The target is the divalent-cation tolerance protein CutA, from Alcaligenaceae: MTQVTASEFAAVVILSTAPDLILAKRISHLLIEEGLASCVHIGQPSLSMFAWDGDVQGEQELPMTIKTSERVLDQAVARIVELHPYDVPEVIVLPVIAGYGPYLEWINATTKS
The starting binder is a nanobody, numbered straight along the chain: DVQLVESGGGLVQAGGSLGLSCAASGTILKIKIAGWYRQAPGKQREMVATSFPGGSTYYADSAKGRFTISRDNAKNTVYLQMNSLKPEDTAVYYCNYYEKVGFRSAENYWGQGTQVTVSS

Modelled complex:
């Protein structure tokens, strides 16, 4: 019999990027240490293509997949923006509609303000 | 061609204070993120203090309450005031800047380092 904890906060994923590994690690460390994220998966350097200033431009960035909860979501988004060197950083929130129960419980337990 | 130059290092007795500064040469129009790192002999370089856009700051546990990072954007200069120094603070101190370059890019710069030695 699997018990579901009385967690009242859904898990969410934040998608963001960083310009290099140094900053990706610094942002990730701060979010986790402050209880604003449980885990950040930092991907390999990749090319972002985007429209800007009348042209299509490309820049190398590292993707960050940030696991957190609705409890701290607003704080986490605000913190990422504050820590970021871009004027308009990528910060996109996706709902987690399902997952492995113990993992989702861990996210709730580690994201307390 | 941007160069970061630290100054203010030296020898100080335990309990003393030092003020470090880091000035950029060349043209840096906007410093977004500035920080101080240190590396003691035989150890990995570690973050000490960071100043974020808008003036928010972060300190490593070893520095909280004793060190203060500040910046003068008009001079492209970042400071680290170190008080109540301990022998464990002995290290080479490096400044680090991030400058916004484009819409989705930033450049990272490091200084050459300045030695801080705290005698017991």
């Amino acid at each position: 019999m699997t018990q579901v904890t009385a967690s009242e906060f859904a898990a969410v994923v934040i998608l963001s990027t960083a310009p290099d590994l140094i900053l990706a690690k610094r942002i990730s460390h701060l979010l986790i240490e402050e209880g604003l994220a449980s885990c950040v998966h930092i991907g390999q350097p990749s090319l972002s293509m985007f429209a800007w200033d009348g042209d299509v431009q490309g820049e190398q960035e590292l993707p960050m997949t940030i696991k957190t909860s609705e409890r701290v979501l607003d704080q986490a988004v605000a913190r990422i923006v504050e820590l970021h060197p871009y004027d308009v950083p990528e910060v996109i929130v996706l709902p987690v509609i399902a997952g492995y129960g113990p993992y989702l419980e861990w996210i709730n337990a580690t994201t307390k303000s | 061609d941007v160069q970061l130059v630290e100054s203010g290092g030296g020898l100080v007795q335990a309990g003393g204070s030092l003020g470090l500064s880091c000035a950029a040469s060349g043209t840096i129009l906007k410093i977004k993120i500035a920080g101080w790192y240190r590396q003691a002999p035989g150890k990995q370089r570690e973050m000490v203090a960071t100043s974020f856009p808008g003036g928010s700051t972060y300190y490593a546990d070893s520095a909280k309450g004793r060190f203060t990072i500040s910046r003068d954007n008009a001079k492209n200069t970042v400071y680290l005031q170190m008080n109540s120094l301990k022998p464990e603070d002995t290290a080479v101190y490096y400044c680090n800047y991030y400058e916004k370059v484009g819409f989705r890019s930033a450049e990272n710069y490091w200084g050459q380092g300045t030695q801080v030695t705290v005698s017991s």
Structures and outcomes alike are computed: a model generated each interface, binding effects were predicted by scoring it, and nothing was measured.

Round 1 took the starting binder as the reference and tested F103G + N108T, both in CDR3. Phe103 of the binder packed against the target's Phe50, Trp52 and Val88, while Asn108 made only slight contact with Asp20 and Ile22. As far as binding the target goes, F103G + N108T was predicted to be strongly detrimental, and the reference stood. The model no longer placed the binder reliably, so there were no new contacts to read. Glycine has no side chain to fill an aromatic site, which probably mattered, though N108T came along with it.

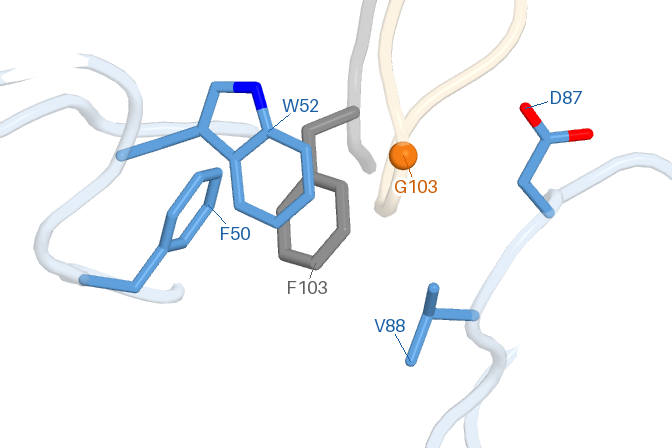
Close-up of F103G, with the old side chain in gray, the new one in orange and the target's Phe50, Trp52, Asp87 and Val88 in blue. Throughout, dashed lines are the polar contacts of just the one model drawn; the description keeps to bonds found in a majority of the models.

Round 2 tested K32R + K100L. Lys32, in CDR1, lay against the target's Pro85 and formed a salt bridge with Asp87. Lys100, in CDR3, also packed on Asp87 and paired with its charge. Applied to this binder, K32R + K100L was predicted to be beneficial for binding the target, and both mutations were carried forward. Arg32 kept the earlier contacts and added a hydrogen bond from its side chain to the backbone of Pro85. Leu100 gave up its salt bridge and packed on Tyr86 and Asp87. One plausible reading is that Arg32 covered the charge of Asp87 while Leu100 added greasy contact beside it; the round doesn't separate the two.

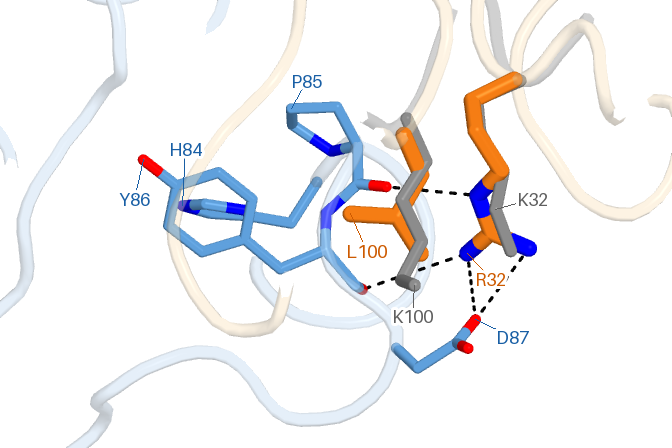
Close-up of K32R and K100L, with the target's His84, Pro85, Tyr86 and Asp87.

Round 3 tested Y58M + Y98N on the new reference. Tyr58, in CDR2, packed on the target's Leu30 and Glu33 and hydrogen-bonded to Glu33. Tyr98, in CDR3, packed on Asp20 and Leu23 and hydrogen-bonded to Asp20. Relative to the reference, Y58M + Y98N was predicted to bind far worse, so neither was kept. Met58 moved onto Arg26, His29 and Leu30, without the bond to Glu33, and Asn98 was left with faint contact to Asp20 and Pro85. New contacts from the binder's Tyr37 and Thr50 to Arg26 evidently didn't compensate. Asparagine is small and has no ring, so it likely filled the space of Tyr98 poorly.

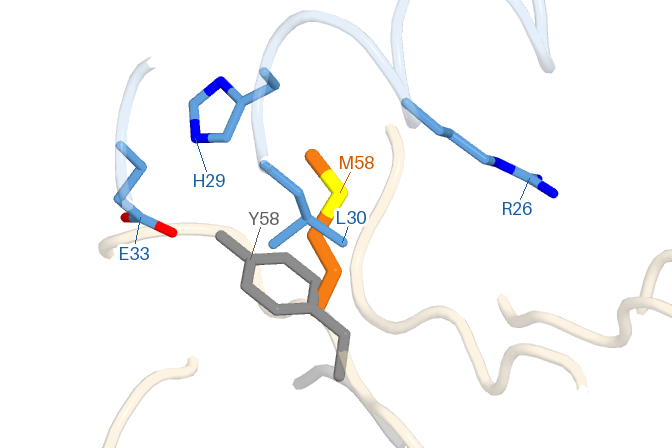
Close-up of Y58M, with the target's Arg26, His29, Leu30 and Glu33.

Round 4 tested Y58R + F103Q. Tyr58 still had its packing on Leu30 and Glu33 and its hydrogen bond to Glu33, and Phe103 its packing on Phe50, Trp52 and Val88. As far as binding the target goes, Y58R + F103Q was predicted to be strongly detrimental, and the reference stayed. Arg58 did form a salt bridge with Glu33 and kept touching Leu30. Gln103 still reached Phe50 and Trp52 but not Val88. A polar glutamine is probably a poor partner for these hydrophobic residues, and the new salt bridge didn't rescue the pair.

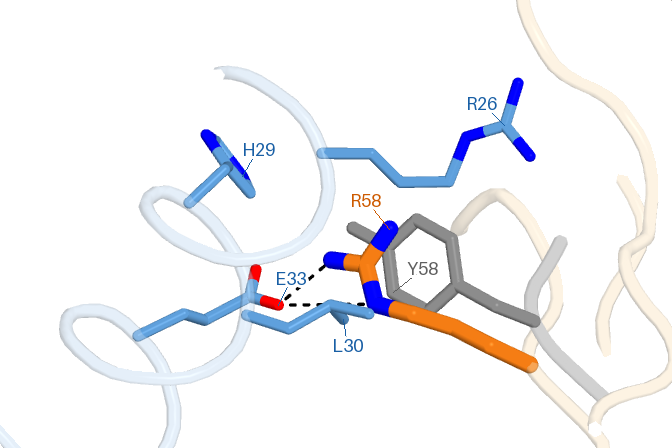
Close-up of Y58R, with the target's Arg26, His29, Leu30 and Glu33.

Round 5 tested P53D + R104F. Pro53, in CDR2, was at the edge of the interface, just grazing Glu82, Leu83 and His84. Arg104, in CDR3, was far busier: salt bridges with the target's Glu61 and Glu90, a hydrogen bond to Thr17, packing on Phe50, Glu61 and Tyr86, and a backbone hydrogen bond to Tyr86. Applied to this binder, P53D + R104F was predicted to be strongly detrimental to binding the target, and was dropped. Asp53 made no steady contact. Phe104 packed on Phe50, Trp52 and Val88, and the neighboring Phe103 lost its own contact with Phe50. Phenylalanine has no charge to pair with the two glutamates, which likely accounts for part of the predicted loss.

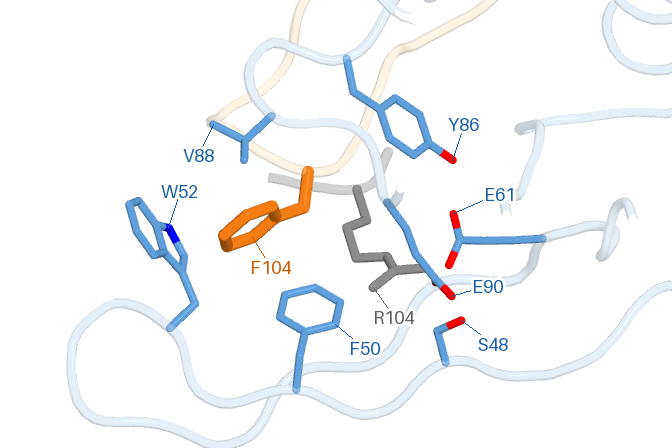
Close-up of R104F, with the target's Ser48, Phe50, Trp52, Glu61, Tyr86, Val88 and Glu90.

Round 6 tested Y98R + R104I. Tyr98 held Asp20 and Leu23, and Arg104 had the network around Glu61, Glu90, Thr17 and Tyr86 described above. Relative to the reference, Y98R + R104I was predicted to bind far worse, and the reference was unchanged. No trustworthy placement came out of the model, so the new side chains can't be assigned contacts. Isoleucine, like phenylalanine, can't answer the charges of Glu61 and Glu90, though Y98R may have done harm as well.

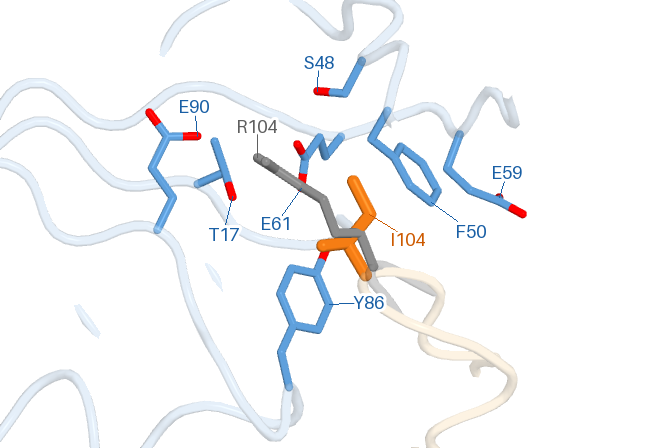
Close-up of R104I, with the target's Thr17, Ser48, Phe50, Glu59, Glu61, Tyr86 and Glu90.

Round 7 tested I33K + L100I. Ile33, in CDR1, packed on the target's Leu23 and Pro85, and Leu100 on Tyr86 and Asp87. As far as binding the target goes, I33K + L100I was predicted to be strongly detrimental, and neither mutation was kept. The binding pose was again too uncertain to give contacts. Putting a charged lysine where a greasy side chain had met Leu23 and Pro85 is the likelier problem, but the round doesn't prove it.

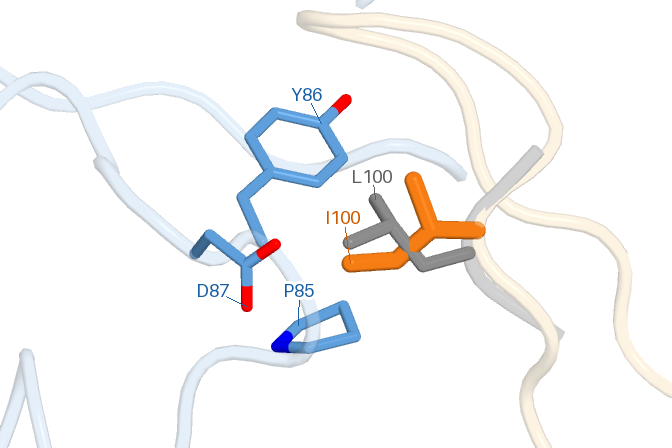
Close-up of L100I, with the target's Pro85, Tyr86 and Asp87.

Round 8 tested Y58K + L100D. Tyr58 touched Leu30 and Glu33, with its hydrogen bond to the latter, and Leu100 packed on Tyr86 and Asp87. Applied to this binder, Y58K + L100D was predicted to be detrimental to binding the target, and the reference stood. Lys58 formed a salt bridge with Glu33 and still packed on Leu30. Asp100, however, sat close to Asp87, a residue of the same charge, and the backbone hydrogen bond from Arg104 to Tyr86 disappeared. Repulsion between the two aspartates probably contributed.

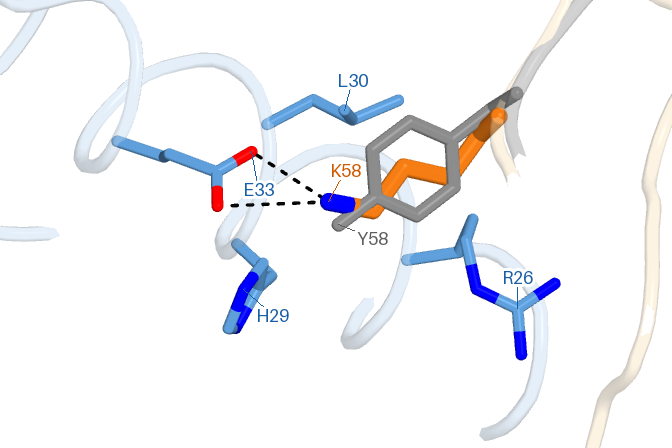
Close-up of Y58K, with the target's Arg26, His29, Leu30 and Glu33.

Round 9 tested Y98F + F103L, both in CDR3. Tyr98 packed on Asp20 and Leu23 and hydrogen-bonded to Asp20; Phe103 packed on Phe50, Trp52 and Val88. Relative to the reference, Y98F + F103L was predicted to bind worse, and was not carried forward. Phe98 still packed on Asp20 and Leu23 and added Ile22, but without a hydroxyl it could not keep the hydrogen bond. Leu103 lost Val88. Either the missing hydroxyl or the missing ring may lie behind the predicted drop.

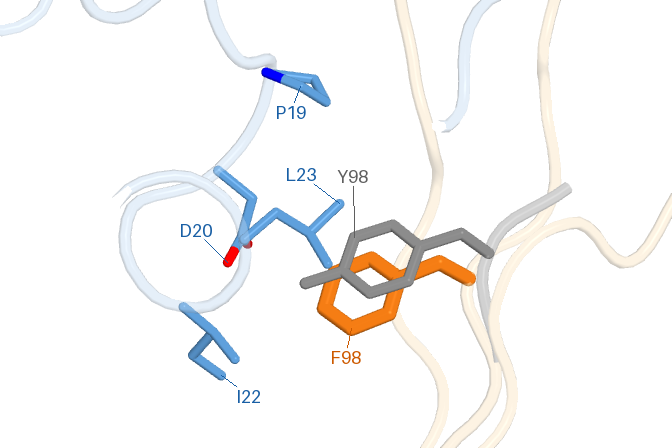
Close-up of Y98F, with the target's Pro19, Asp20, Ile22 and Leu23.

Round 10 tested L100I + F103W. Leu100 was on Tyr86 and Asp87, and Phe103 on Phe50, Trp52 and Val88. As far as binding the target goes, L100I + F103W was predicted to be detrimental, so the reference stayed. Yet Ile100 and Trp103 touched exactly the same target residues as their predecessors, and Tyr58 even gained a hydrogen bond to His29. The contacts don't explain this result.

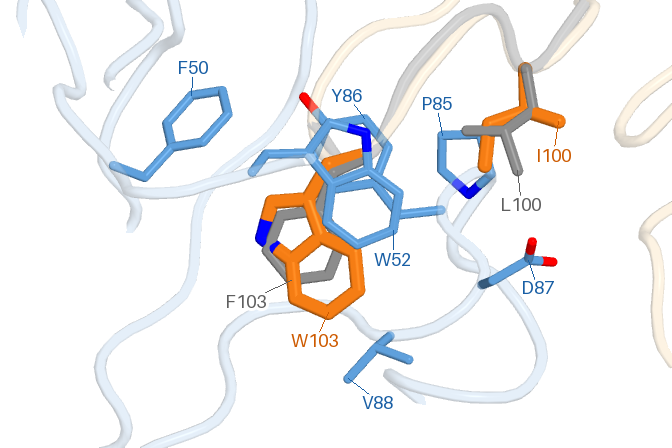
Close-up of F103W and L100I, with the target's Phe50, Trp52, Pro85, Tyr86, Asp87 and Val88.

Round 11 tested Y58F + F103M. Tyr58 had its packing on Leu30 and Glu33 plus the hydrogen bond to Glu33, and Phe103 its three hydrophobic partners. Applied to this binder, Y58F + F103M was predicted to be detrimental to binding the target, and both mutations were dropped. Phe58 kept only Leu30, and Met103 kept Phe50 and Trp52 but not Val88. The loss of the polar contact to Glu33 and of the ring at 103 are both candidate causes.

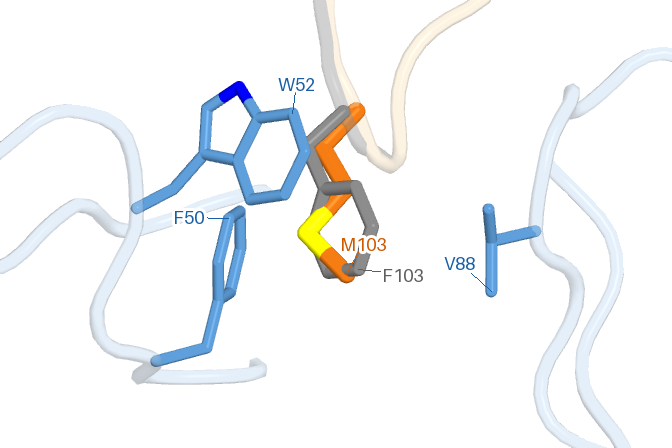
Close-up of F103M, with the target's Phe50, Trp52 and Val88.

Round 12 tested L100R + R104A. Leu100 packed on Tyr86 and Asp87, and Arg104 supplied the salt bridges to Glu61 and Glu90, the hydrogen bond to Thr17 and the contacts with Phe50 and Tyr86. Relative to the reference, L100R + R104A was predicted to bind far worse, and nothing was carried forward. Arg100 gained a salt bridge with Asp87. Ala104 still touched Phe50 and Tyr86 and kept the backbone hydrogen bond to Tyr86, but its short, neutral side chain left both glutamates unpaired, the most likely reason for the predicted drop.

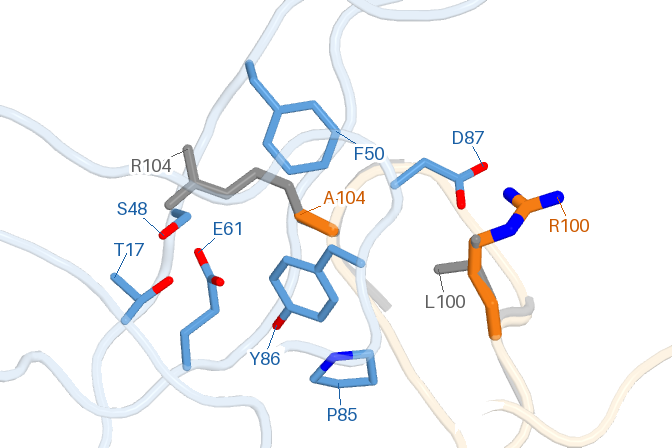
Close-up of R104A and L100R, with the target's Thr17, Ser48, Phe50, Glu61, Pro85, Tyr86 and Asp87.

Round 13 tested F103L + A106G. Phe103 packed on Phe50, Trp52 and Val88, and Ala106, also in CDR3, on the target's Pro19 and Pro85. As far as binding the target goes, F103L + A106G was predicted to be strongly detrimental, and the reference stood. Leu103 lost Val88, Gly106 had no steady contact, and Tyr98 gave up Asp20 for Pro19. Glycine offers nothing to pack on the two prolines, which may have added to whatever F103L cost.

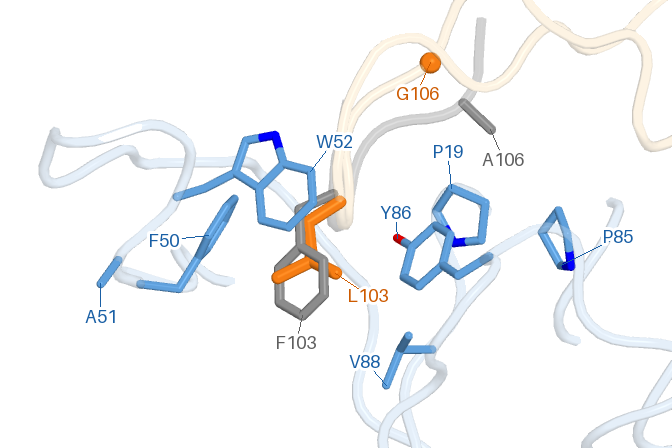
Close-up of F103L and A106G, with the target's Pro19, Phe50, Ala51, Trp52, Pro85, Tyr86 and Val88.

Round 14 tested F52I + S105T. Phe52, in CDR2, packed on the target's Arg26, Leu30 and Leu83; Ser105, in CDR3, packed on and hydrogen-bonded to Glu59. Applied to this binder, F52I + S105T was predicted to be detrimental to binding the target, and was not kept. Thr105 made the same contacts as serine. Ile52 held on to Leu83 and touched Glu82, but lost Arg26 and Leu30, while Tyr58 swapped its hydrogen bond from Glu33 to Arg79. Isoleucine is smaller than phenylalanine and probably covered less of this helical surface.

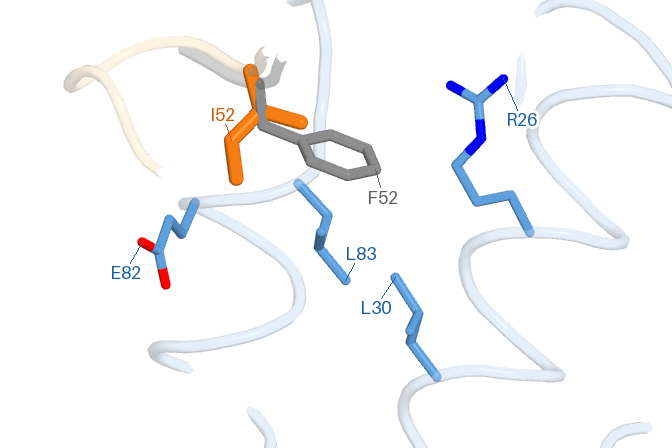
Close-up of F52I, with the target's Arg26, Leu30, Glu82 and Leu83.

Round 15 tested F52P + Y98L. Phe52 covered Arg26, Leu30 and Leu83, and Tyr98 held Asp20 and Leu23. Relative to the reference, F52P + Y98L was predicted to bind worse, and the reference remained. Pro52 touched only Glu82 and Leu83. Leu98 packed on Leu23 and Pro85 but had no polar group to bond with Asp20. Both sites lost an aromatic ring, so the blame can't be divided.

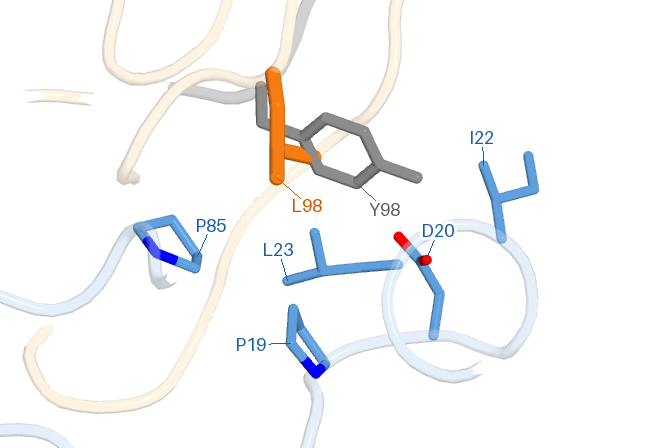
Close-up of Y98L, with the target's Pro19, Asp20, Ile22, Leu23 and Pro85.

Round 16 tested K30R + Y58D. Lys30, in CDR1, formed a salt bridge with the target's Asp87, and Tyr58 packed on Leu30 and Glu33 with a hydrogen bond to Glu33. As far as binding the target goes, K30R + Y58D was predicted to be beneficial, and both mutations joined the reference. Arg30 kept the salt bridge with Asp87. Asp58 formed a new one with Arg26 and still packed on Leu30, although it also sat near the like-charged Glu33. The pairing with Arg26 may have outweighed that repulsion, but K30R could have helped too.

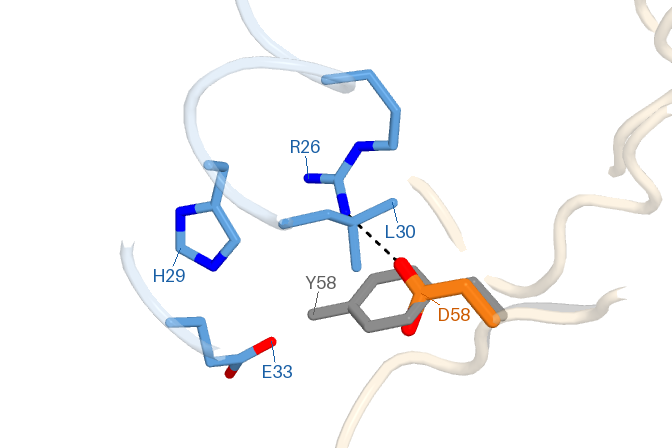
Close-up of Y58D, with the target's Arg26, His29, Leu30 and Glu33.

Round 17 tested I33M + N108R. Ile33 packed on Leu23 and Pro85, and Asn108 only skimmed Asp20 and Ile22. Applied to this binder, I33M + N108R was predicted to be detrimental to binding the target, and neither was carried forward. Met33 kept both of its partners, and Arg108 gained a salt bridge with Asp20 and packing on Ile22. Phe52 lost its contact with Arg26, but overall the contacts don't account for the predicted decline.

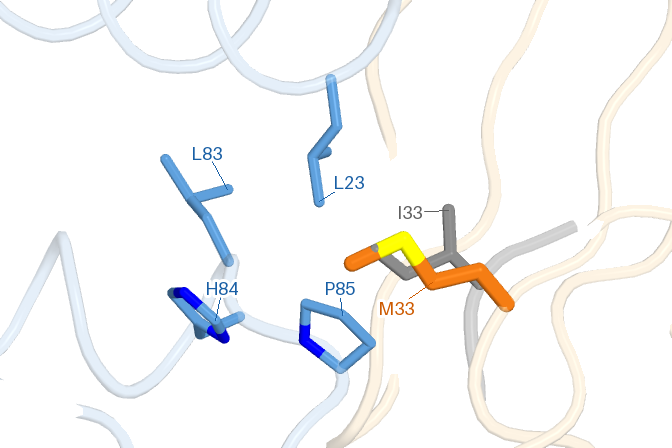
Close-up of I33M, with the target's Leu23, Leu83, His84 and Pro85.

Round 18 tested A106V + E107R. Ala106 packed on Pro19 and Pro85, while Glu107 next to it had no steady contact with the target. Relative to the reference, A106V + E107R was predicted to bind better, and both mutations were carried forward. Val106 kept both prolines and added Tyr86; Arg107 still touched nothing steadily. The larger hydrophobic side chain at 106 is the more visible explanation, with the part played by E107R left open.

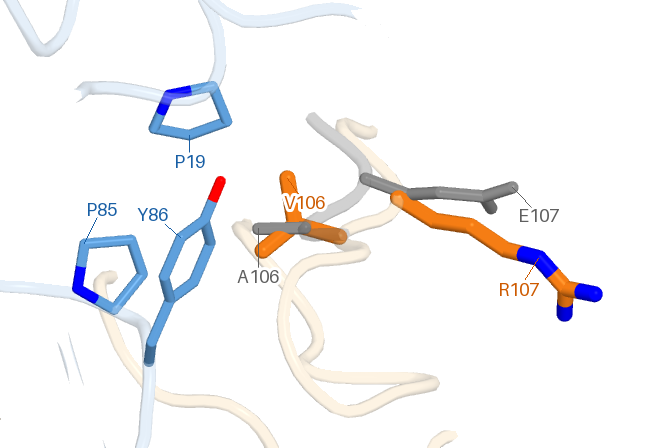
Close-up of A106V and E107R, with the target's Pro19, Pro85 and Tyr86.

The last reference was therefore the best design of the run, carrying K30R, K32R, Y58D, K100L, A106V and E107R, and it was predicted to bind far better than the starting binder: DVQLVESGGGLVQAGGSLGLSCAASGTILRIRIAGWYRQAPGKQREMVATSFPGGSTDYADSAKGRFTISRDNAKNTVYLQMNSLKPEDTAVYYCNYYELVGFRSVRNYWGQGTQVTVSS

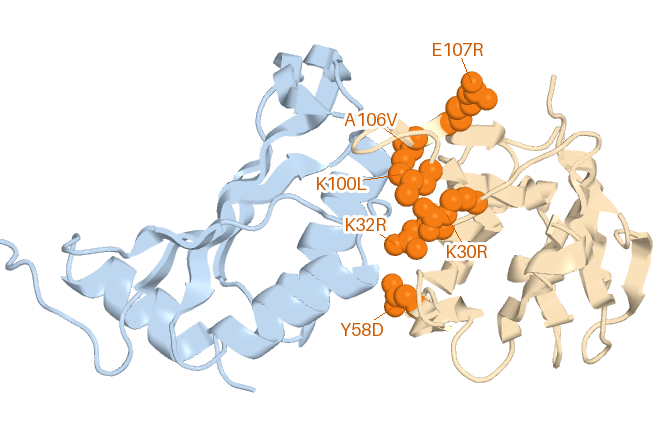
The whole final complex, with the target in pale blue, the binder in pale orange and the side chains that differ from the start as orange spheres.

Taken together, the predictions favor a binder that meets this face of CutA with a few well-placed charges around a greasy, largely aromatic core. Arg104 looks like the main anchor: it pairs with the target's Glu61 and Glu90, and all three rounds that replaced it, with Phe, Ile or Ala, were predicted to be far worse, though always with a second mutation. Arginines at 30 and 32 suit Asp87.

Phe103, against Phe50, Trp52 and Val88, is best left alone: Gly, Gln, Leu, Met and even Trp all appeared in pairs predicted to lose. Tyr98 seems to need both its ring and its hydroxyl, for Leu23 and Asp20, and Phe52 its full size over Arg26, Leu30 and Leu83. Position 33 should stay hydrophobic, with Ile the safest choice. Leucine is favored at 100 and a modest hydrophobic such as Val at 106, where it meets Pro19, Pro85 and Tyr86.

Position 58 is subtler. Lys and Arg both paired with Glu33 in rounds predicted to be detrimental, whereas Asp, facing Arg26, was in a round predicted to be beneficial. The things to avoid are an acid beside Asp87, glycine at the packing positions, and the assumption that a new salt bridge is enough: several appeared in designs predicted to be worse. Because every round changed two residues, these remain leanings rather than proofs for any single mutation.